Reading a minibinder round by round against a C-type lysozyme inhibitor domain-containing protein

The target is a C-type lysozyme inhibitor domain-containing protein from Paracoccus, and the binder is a 67-residue minibinder.

Target sequence: MSHAQAAAVKRRACPGARPAPLWPHPPSPDLTMRPALALILLTAMPATAQPLLSWPLGPDMQAITATMACDNGSTLSVTYLNGTRDSLALLDLSDGPTIFAGVIAASGARYAAGAREWWVKGDSATLTDSMAEGDPITCTIQN

Starting binder sequence: DLKILKILIKLFKKTESYYYFSKVPEEIKYLLKKTKGDPKIKKKIAKLTKDFKGIERLQINQIINQN

Predicted complex (target, then binder):
Amino acid sequence: MSHAQAAAVKRRACPGARPAPLWPHPPSPDLTMRPALALILLTAMPATAQPLLSWPLGPDMQAITATMACDNGSTLSVTYLNGTRDSLALLDLSDGPTIFAGVIAASGARYAAGAREWWVKGDSATLTDSMAEGDPITCTIQN
Amino acid sequence: DLKILKILIKLFKKTESYYYFSKVPEEIKYLLKKTKGDPKIKKKIAKLTKDFKGIERLQINQIINQN
Repeated sequence: MSHAQAAAVKRRACPGARPAPLWPHPPSPDLTMRPALALILLTAMPATAQPLLSWPLGPDMQAITATMACDNGSTLSVTYLNGTRDSLALLDLSDGPTIFAGVIAASGARYAAGAREWWVKGDSATLTDSMAEGDPITCTIQN
Repeated sequence: DLKILKILIKLFKKTESYYYFSKVPEEIKYLLKKTKGDPKIKKKIAKLTKDFKGIERLQINQIINQN
């Protein structure tokens, strides 16, 4: 149970004179000091621990994002990081973001993450898992 | 001159080997740097590369549009 709430940046335009109130205002229960007791109801965002990485990319690295429509009905976002000698495919899979490393292929482009393989050829790509039962998932580039 | 680019594209189409495609982005960058983004050269490159698909198309288009 976690809620992320960004504190709004407060901008005050004009502190000018206020008209006298026509109606009694309910008193603030803690009003002895003014905005010092304006509740800081910043709900602290609970730390949802997801590790992040910051990594300098080489000067020739090119990032390419592809949106895929898959035959299991899902949409998959893939970010390719392609450099002169190395490549990664970052797949936003339903079980979590997964880093696939580029590997040698006879045709198309292959990326591996453990027992899973992402094989790209033309507008088509296939996700397989050699340790799982089930058919490969075939996806088609949308952009 | 576009000779090397034409050869790489032809070899990739014939063999489907990513080895030849992997050299195409760098050759395009070289040509555009050498010609300072001359629109005539840009147009010729776009014509030579118009049949690429998938991530290859996205990668090449990004390079051409950035130069």

All the structures and binding effects discussed here come out of computation; nobody has measured any of them.

Round 1 changes two residues on the binder's helix 4. Glutamine 59 to histidine plus isoleucine 63 to histidine, binding outlook: likely negative, and by a wide margin. In the starting design, Gln59 hydrogen-bonds to the target's Gln62 through both its backbone and its side chain, and packs against the target's Gln62 and Ile64. Ile63 rests on the same target Gln62. With both histidines in, the model no longer settles on a trustworthy placement, so there are no new contacts to read. My inference is that two rings of a different shape and polarity suit this close-packed strand edge poorly, though the pair can't be split. The starting design is still the one to beat.

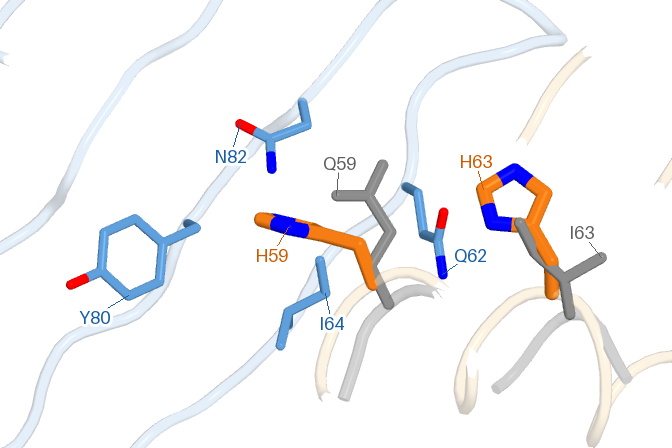
Binder changes Gln59 to His and Ile63 to His laid onto the earlier design's pose, with the old side chains in gray, the new ones in orange and the target's Gln62, Ile64, Tyr80 and Asn82 in blue. Throughout, dashed lines are the polar contacts of just the one model drawn; the text follows the consensus of the predictions, so the two can differ.

Round 2 is a single change, also on helix 4. Looked at isoleucine 55 to serine today. Predicted call: reduces binding, heavily. Ile55 packs on the target's Tyr80 and Val120, two strand residues that offer an aromatic ring and a greasy side chain. With serine there, the model loses confidence in the whole placement. Because nothing else changes, the predicted loss belongs to this position. The likely reason is that serine is small and polar, so it gives up the hydrophobic surface that isoleucine was offering. The change is dropped, and the starting design carries on.

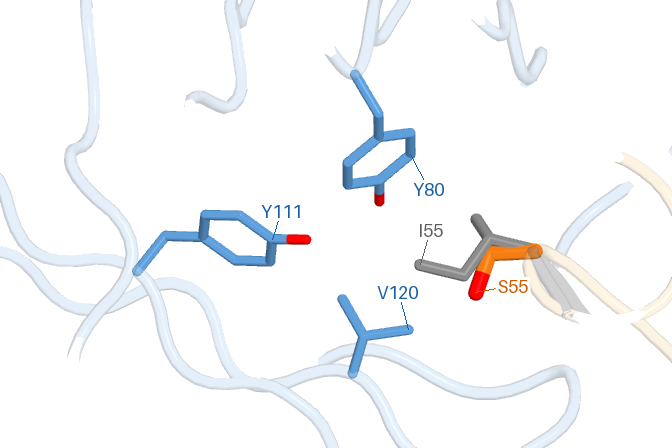
Binder change Ile55 to Ser laid onto the earlier design's pose, with the target's Tyr80, Tyr111 and Val120.

Round 3 touches helix 2 twice. If the binder undergoes tyrosine 18 to glutamine and threonine 35 to serine, its complex with the target is predicted to form far more readily. Tyr18 packs on the target's Gly108 and Ala109, and Gln18 keeps only the Ala109 part. Residue 35 has no steady target contact before or after. Elsewhere, the binder's Gln59 gains a hydrogen bond to the target's Asn82, and the binder's Gln62 now hydrogen-bonds to the target's Gln62 where it used to pack on it. The binder's Glu26 now packs on the target's Asp60, where before the two were simply like charges sitting close. A smaller, more flexible side chain at 18 may let the neighbors settle better, but that is a guess, and the two changes were not tested apart. Both are kept, and this is the new best design so far.

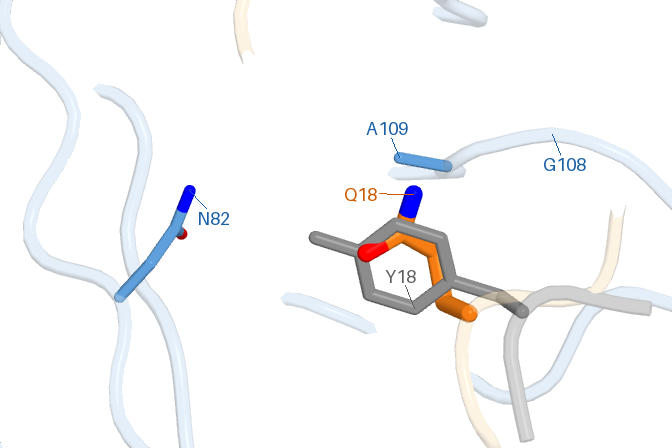
Binder change Tyr18 to Gln, with the target's Asn82, Gly108 and Ala109.

Round 4 pairs a loop change with one on helix 4. If we introduce glutamate 16 to tyrosine and glutamine 62 to histidine, what we will see, according to the prediction, is much looser binding. Glu16 has a salt bridge to the target's Lys121, packs on it, and shares a backbone-to-backbone hydrogen bond with the target's Gly108. Tyr16 has no steady contact at all. His62 keeps the hydrogen bond to the target's Gln62 and the packing on Ile64, but loses the bond to the backbone of Ala63. The binder also shifts in its pose: Lys23 picks up contacts with the target's Asn82 and Gly83, while Gln18 and Glu26 lose theirs. Tyrosine has no negative charge to offer a lysine, which probably hurts, but the share of each change stays unknown. Neither is kept.

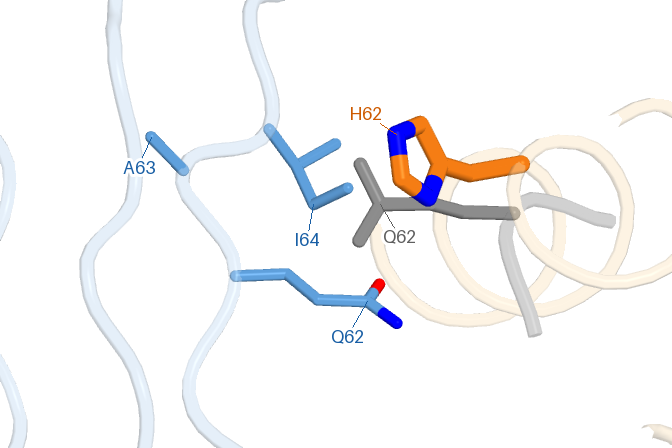
Binder change Gln62 to His, with the target's Gln62, Ala63 and Ile64.

Round 5 changes one residue on helix 2 and one on helix 4. Given glutamate 26 to leucine and leucine 58 to phenylalanine, the model would expect binding that is strongly diminished. Glu26 packs on the target's Asp60. Leu58 sits in a mostly greasy patch made by the target's Ile64, Ala66 and Ile141, with Asn143 at its side. The variant gives no reliable placement, so what the new side chains would touch can't be said. Phenylalanine is still hydrophobic, so if position 58 is part of the problem, size or shape is a likelier cause than polarity. The best design so far remains the one from round 3.

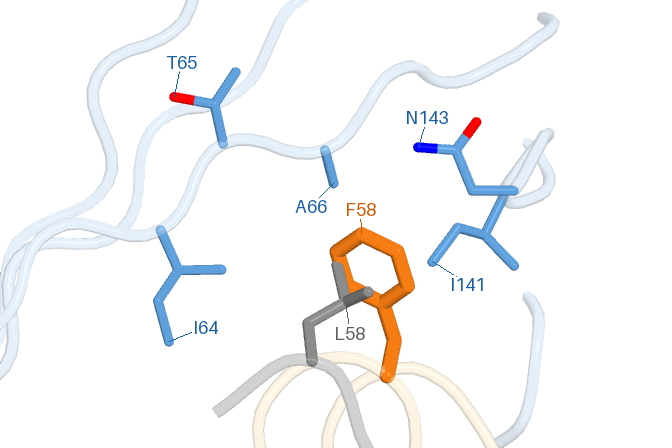
Binder change Leu58 to Phe, with the target's Ile64, Thr65, Ala66, Ile141 and Asn143.

Round 6 returns to helix 4. Glutamine 62 to glutamate with isoleucine 63 to phenylalanine, binding outlook: likely negative, again by a wide margin. Gln62 of the binder hydrogen-bonds to the target's Gln62 and to the backbone of Ala63, and packs on Ile64. Glu62 holds on to the packing and loses both hydrogen bonds. Phe63 makes only a glancing contact with the target's Gln62, where isoleucine packed properly. Contacts from Glu26 to Asp60 and from Lys53 to Asp123 disappear too. Glutamate is about the size of glutamine but charged, so the lost hydrogen bonds plausibly come from that charge. Neither change goes forward.

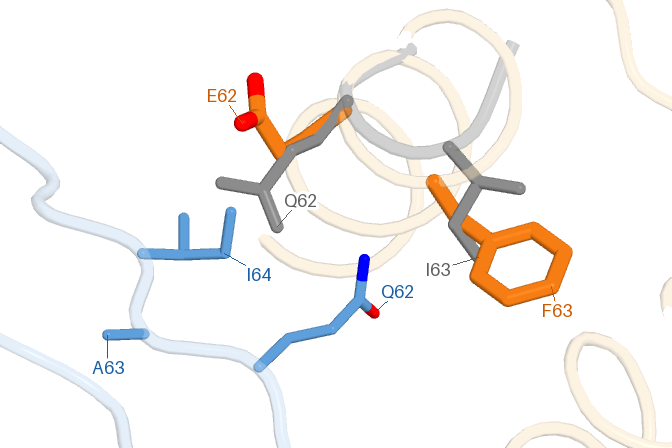
Binder changes Gln62 to Glu and Ile63 to Phe, with the target's Gln62, Ala63 and Ile64.

Round 7 combines helix 2 with a loop. Looked at serine 22 to isoleucine and glycine 54 to tyrosine today. Predicted call: reduces binding, by a lot. Ser22 only grazes the target's Thr84. Gly54 has no side chain to offer, but its backbone hydrogen-bonds to the target's Asp123. With both changes in, the model finds no placement it trusts. A bulky tyrosine may not fit where a bare glycine sat close to the target, though isoleucine at 22 could share the blame. The best design so far is unchanged.

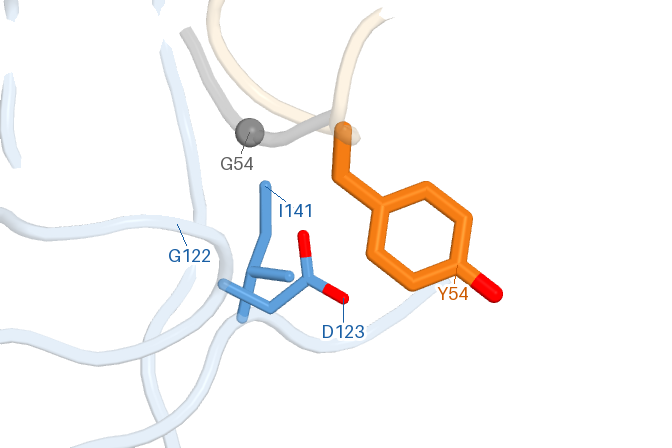
Binder change Gly54 to Tyr, with the target's Gly122, Asp123 and Ile141.

Round 8 puts valine in two places. If the binder undergoes glutamine 18 to valine on helix 2 and isoleucine 63 to valine on helix 4, its complex with the target is predicted to form far less readily. Gln18 packs on the target's Ala109, and Ile63 packs on the target's Gln62. No dependable placement comes back for the variant. At 63 the swap only trims a hydrophobic side chain, while at 18 it replaces a polar one with a greasy one. The old contacts are modest at both positions and don't explain so large a drop. Both changes are discarded.

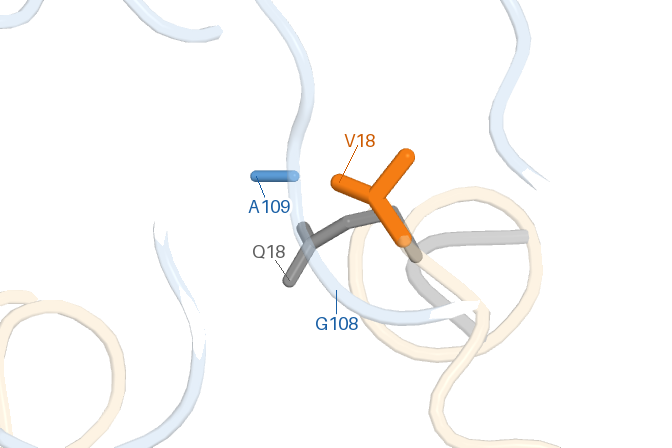
Binder change Gln18 to Val, with the target's Gly108 and Ala109.

Round 9 is a single change on helix 4. If we introduce isoleucine 55 to valine, what we will see, if the prediction holds, is tighter binding. Ile55 packs on the target's Tyr80 and Val120, and Val55 keeps Tyr80 but lets go of Val120. The binder's Leu58 also loses its contact with Ala66. So the contacts shrink while the predicted binding improves, and the contact list doesn't explain why. What can be said is that valine is still hydrophobic, only slightly smaller, and still meets the tyrosine ring. With no second change, the gain is valine's own. It is kept and gives the new best design so far.

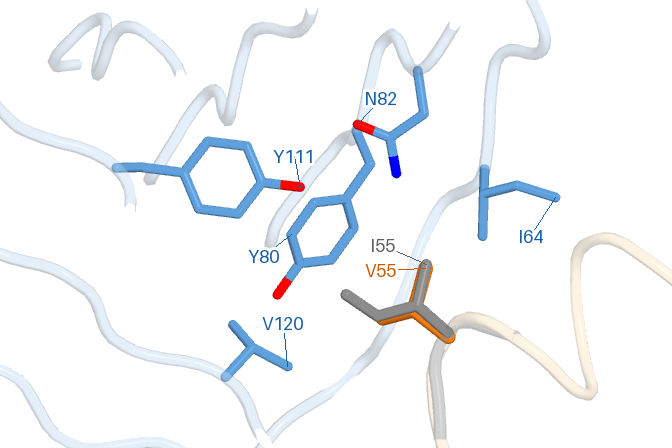
Binder change Ile55 to Val, with the target's Ile64, Tyr80, Asn82, Tyr111 and Val120.

Round 10 changes helix 2 and helix 3. Given serine 22 to asparagine and lysine 47 to glutamate, the model would expect binding that is essentially unaltered. Ser22 grazes the target's Thr84, and Asn22 grazes Thr84 and its neighbor Gly83, so one faint contact replaces another. Residue 47 has no steady contact with the target either way, even though its charge flips from positive to negative. With so little changing at the interface, a flat result is unsurprising. The pair is not carried forward, and the round 9 design stays in place.

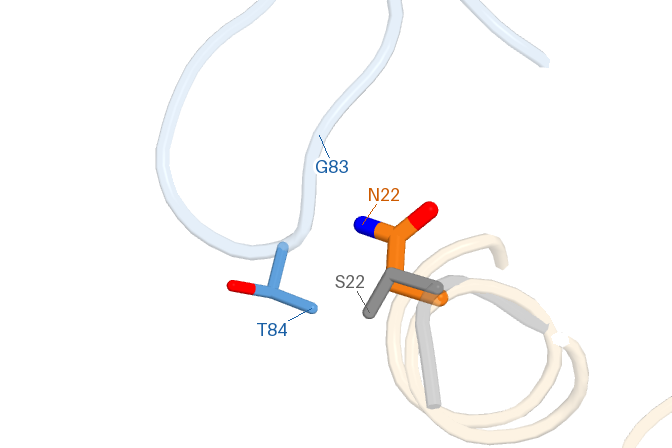
Binder change Ser22 to Asn, with the target's Gly83 and Thr84.

Round 11 changes helix 2 and helix 4. Proline 25 to arginine with isoleucine 63 to leucine, binding outlook: likely positive. Pro25 barely meets the target's Gln62. Arg25 is long and polar, and its side chain hydrogen-bonds to the backbone of the target's Asp60 and Gly83. Leu63 packs on the target's Gln62 just as isoleucine did. Nearby, Glu26 gives up its packing on Asp60 and gains a hydrogen bond to Thr84. The new contacts make arginine the more visible contributor, presumably because it can reach polar groups that proline cannot, but no variant separates it from leucine. Both changes are kept, making a new best design so far.

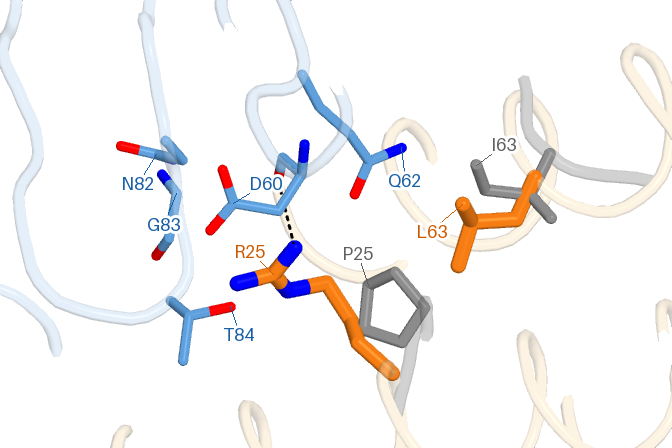
Binder changes Pro25 to Arg and Ile63 to Leu, with the target's Asp60, Gln62, Asn82, Gly83 and Thr84.

Round 12 changes a loop residue and one on helix 4. Looked at serine 17 to lysine and leucine 58 to glutamate today. Predicted call: reduces binding, severely. Ser17 only skims the target's Ala106. Leu58 is more involved, packing on the target's Ile64 and Asn143. The model cannot place this variant with any confidence. The simplest inference is that glutamate sets a charge against the greasy Ile64, where leucine was at home, though lysine at 17 came along and can't be cleared. Neither change is kept.

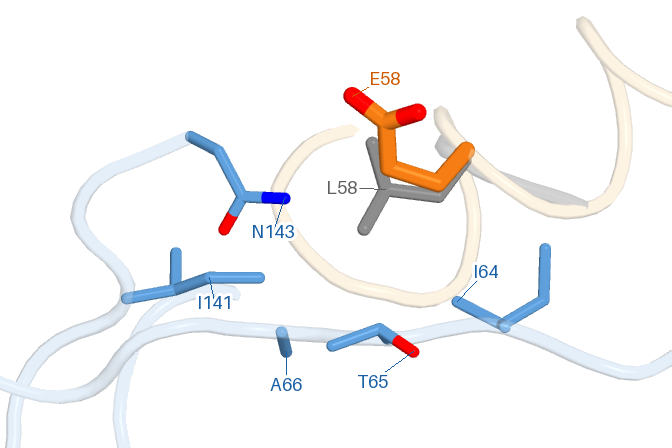
Binder change Leu58 to Glu laid onto the earlier design's pose, with the target's Ile64, Thr65, Ala66, Ile141 and Asn143.

Round 13 puts two of the starting residues back into the current background. If the binder undergoes glutamine 18 to tyrosine and leucine 63 to isoleucine, its complex with the target is predicted to form far less readily. Gln18 packs on the target's Ala109, and Leu63 packs on the target's Gln62. With the old residues restored, no reliable placement emerges. Tyrosine's bulk next to small Ala109 is one possible reason, but the two reversals came together, so that remains a suspicion. The round 11 design still leads.

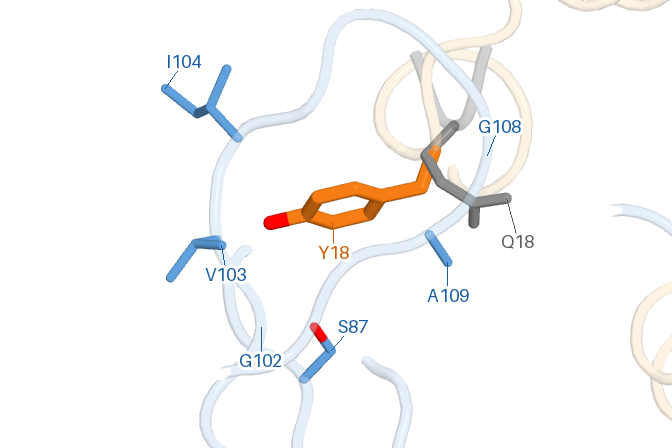
Binder change Gln18 to Tyr, with the target's Ser87, Gly102, Val103, Ile104, Gly108 and Ala109.

Round 14 makes two helix 4 side chains smaller. If we introduce valine 55 to glycine and glutamine 62 to threonine, what we will see, going by the prediction, is far looser binding. Val55 packs on the target's Tyr80. The binder's Gln62 hydrogen-bonds to the target's Gln62 and the backbone of Ala63, and packs on Ile64. The variant's placement can't be trusted. Glycine has no side chain to set against the tyrosine ring, and threonine is shorter than glutamine, so both changes probably cost contact. How the loss divides between them is open. Both are dropped.

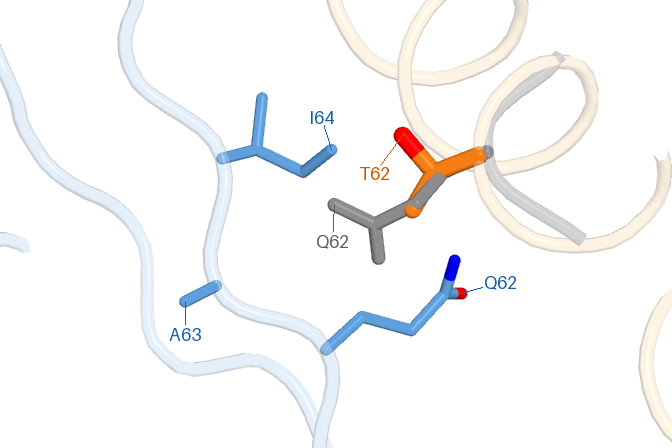
Binder change Gln62 to Thr laid onto the earlier design's pose, with the target's Gln62, Ala63 and Ile64.

Round 15 works on neighbors in helix 2. Given arginine 25 to lysine and glutamate 26 to isoleucine, the model would expect binding that is diminished, plainly but not drastically. Arg25 hydrogen-bonds to the backbone of the target's Asp60 and Gly83, while Lys25 bonds to the target's Gln62 instead. Glu26 has a hydrogen bond to the target's Thr84, and Ile26 has no steady contact. The binder's Gln59 also loses its side-chain hydrogen bond to the target's Gln62 and packs on Asn82. Isoleucine cannot hydrogen-bond through its side chain, which likely accounts for the lost Thr84 contact. The best design so far keeps arginine and glutamate.

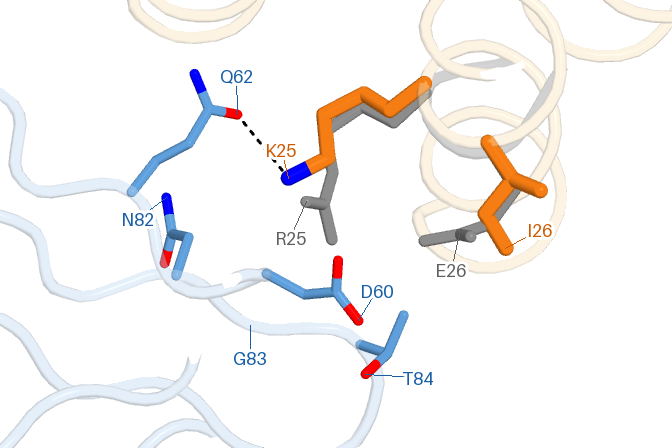
Binder changes Arg25 to Lys and Glu26 to Ile, with the target's Asp60, Gln62, Asn82, Gly83 and Thr84.

Round 16 stays on helix 2. Serine 22 to asparagine with valine 24 to isoleucine, binding outlook: likely positive. Ser22 barely reaches the target's Thr84. Asn22 now packs on Thr84 and its side chain hydrogen-bonds to that residue's backbone. Residue 24 has no steady target contact in either form. Arg25 gains a salt bridge to the target's Asp60. Asparagine's longer polar side chain probably helps it reach Thr84, but asparagine with a different partner was flat in round 10, so it can't take the credit alone. Both changes are kept, and this becomes the best design so far.

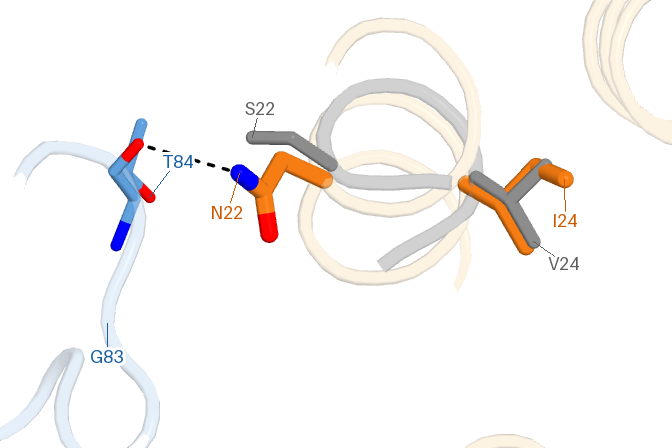
Binder changes Ser22 to Asn and Val24 to Ile, with the target's Gly83 and Thr84.

Round 17 changes the end of helix 1 and the loop after it. Looked at threonine 15 to valine and serine 17 to alanine today. Predicted call: reduces binding, by a large margin. Thr15 hydrogen-bonds to the target's Ser107 through its backbone, and Ser17 just touches Ala106. The model offers no credible placement for the variant. Both changes remove a hydroxyl and keep the side chains small. Valine still has a backbone that could make the same bond, so the contacts don't really explain the size of the drop. Neither change is kept.

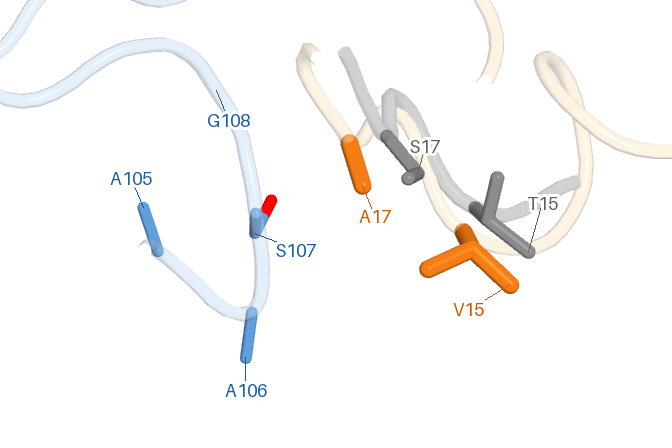
Binder changes Thr15 to Val and Ser17 to Ala, with the target's Ala105, Ala106, Ser107 and Gly108.

Round 18 pairs helix 2 with the loop before helix 4. If the binder undergoes lysine 29 to arginine and glycine 54 to asparagine, its complex with the target is predicted to form far less readily. Lys29 has a salt bridge to the target's Asp60, and Gly54's backbone hydrogen-bonds to Asp123. Confidence in the placement is lost. Arginine keeps the positive charge, so charge alone doesn't account for the result. Asparagine adds a side chain where there was none, which may be the costlier step, though the pair doesn't prove it. The round 16 design holds.

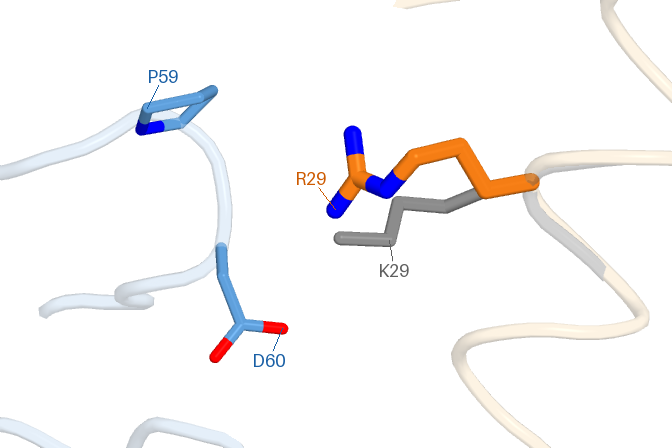
Binder change Lys29 to Arg laid onto the earlier design's pose, with the target's Pro59 and Asp60.

Round 19 changes helix 2 and the same loop glycine. If we introduce asparagine 22 to tyrosine and glycine 54 to glutamine, what we will see, in the model's view, is much looser binding. Asn22 packs on the target's Thr84 and hydrogen-bonds to its backbone, while Gly54 supplies its backbone bond to Asp123. No placement worth reading comes out. Tyrosine is much bulkier than asparagine, and glutamine much bulkier than glycine, so crowding is a fair guess at both sites. Neither change is adopted.

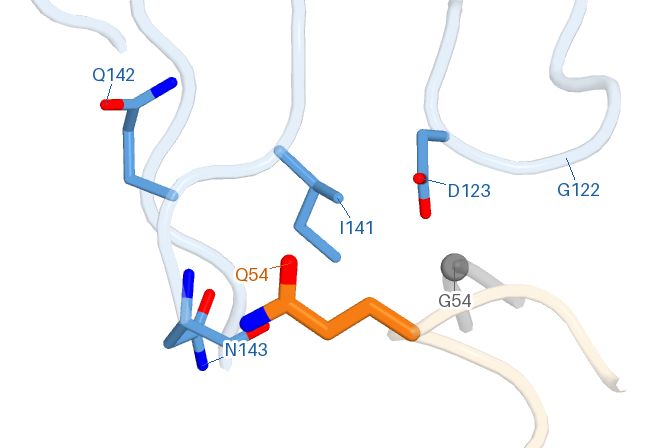
Binder change Gly54 to Gln laid onto the earlier design's pose, with the target's Gly122, Asp123, Ile141, Gln142 and Asn143.

That was the last round, so the design from round 16 is the overall best, and it is predicted to bind far better than the starting one. It carries glutamine 18, asparagine 22, isoleucine 24, arginine 25, serine 35, valine 55 and leucine 63.

Final binder sequence: DLKILKILIKLFKKTESQYYFNKIREEIKYLLKKSKGDPKIKKKIAKLTKDFKGVERLQINQLINQN

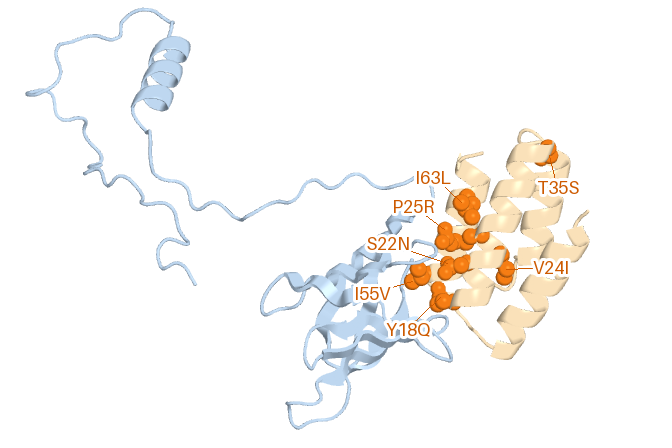
The whole final complex, with the target in pale blue, the binder in pale orange and the side chains that differ from the start as orange spheres.

So what does this target want from a binder? On helix 4, the predictions favor a mid-sized hydrophobic residue at 55, facing the target's Tyr80. This is the best-supported lesson, because valine over isoleucine and the failure of serine were both tested alone. Leucine is favored at 58, against Ile64 and Asn143; phenylalanine and glutamate both came out badly there, each with a partner change. Glutamine is the residue to keep at 59 and 62, where it hydrogen-bonds along the target's strand edge. Histidine at 59, and histidine, glutamate or threonine at 62, all sat in losing pairs. At 63, leucine is in the final design, but its advantage over isoleucine was never isolated.

On helix 2, the target's Asp60 favors positive charge, which Arg25 and Lys29 supply, while Asn22 and Glu26 hydrogen-bond at Thr84. Lysine at 25 and isoleucine at 26 did worse together, so either could be at fault. At 18, glutamine beside Ala109 looks better than tyrosine or valine, again only from paired changes.

In the loops, Glu16 answers the target's Lys121, and losing that negative charge is a risk. Glycine 54 is best left alone: tyrosine, asparagine and glutamine all appeared in heavily losing pairs, which suggests, without proving, that a side chain is unwelcome there. Thr15 and Ser17 are also safer untouched, even though their contacts don't say why. Overall, the predictions favor modest hydrophobics against Tyr80 and Ile64, glutamines along the strand edge and charges matched to Asp60 and Lys121, and they advise against bulk at glycine 54 or polar swaps at 55.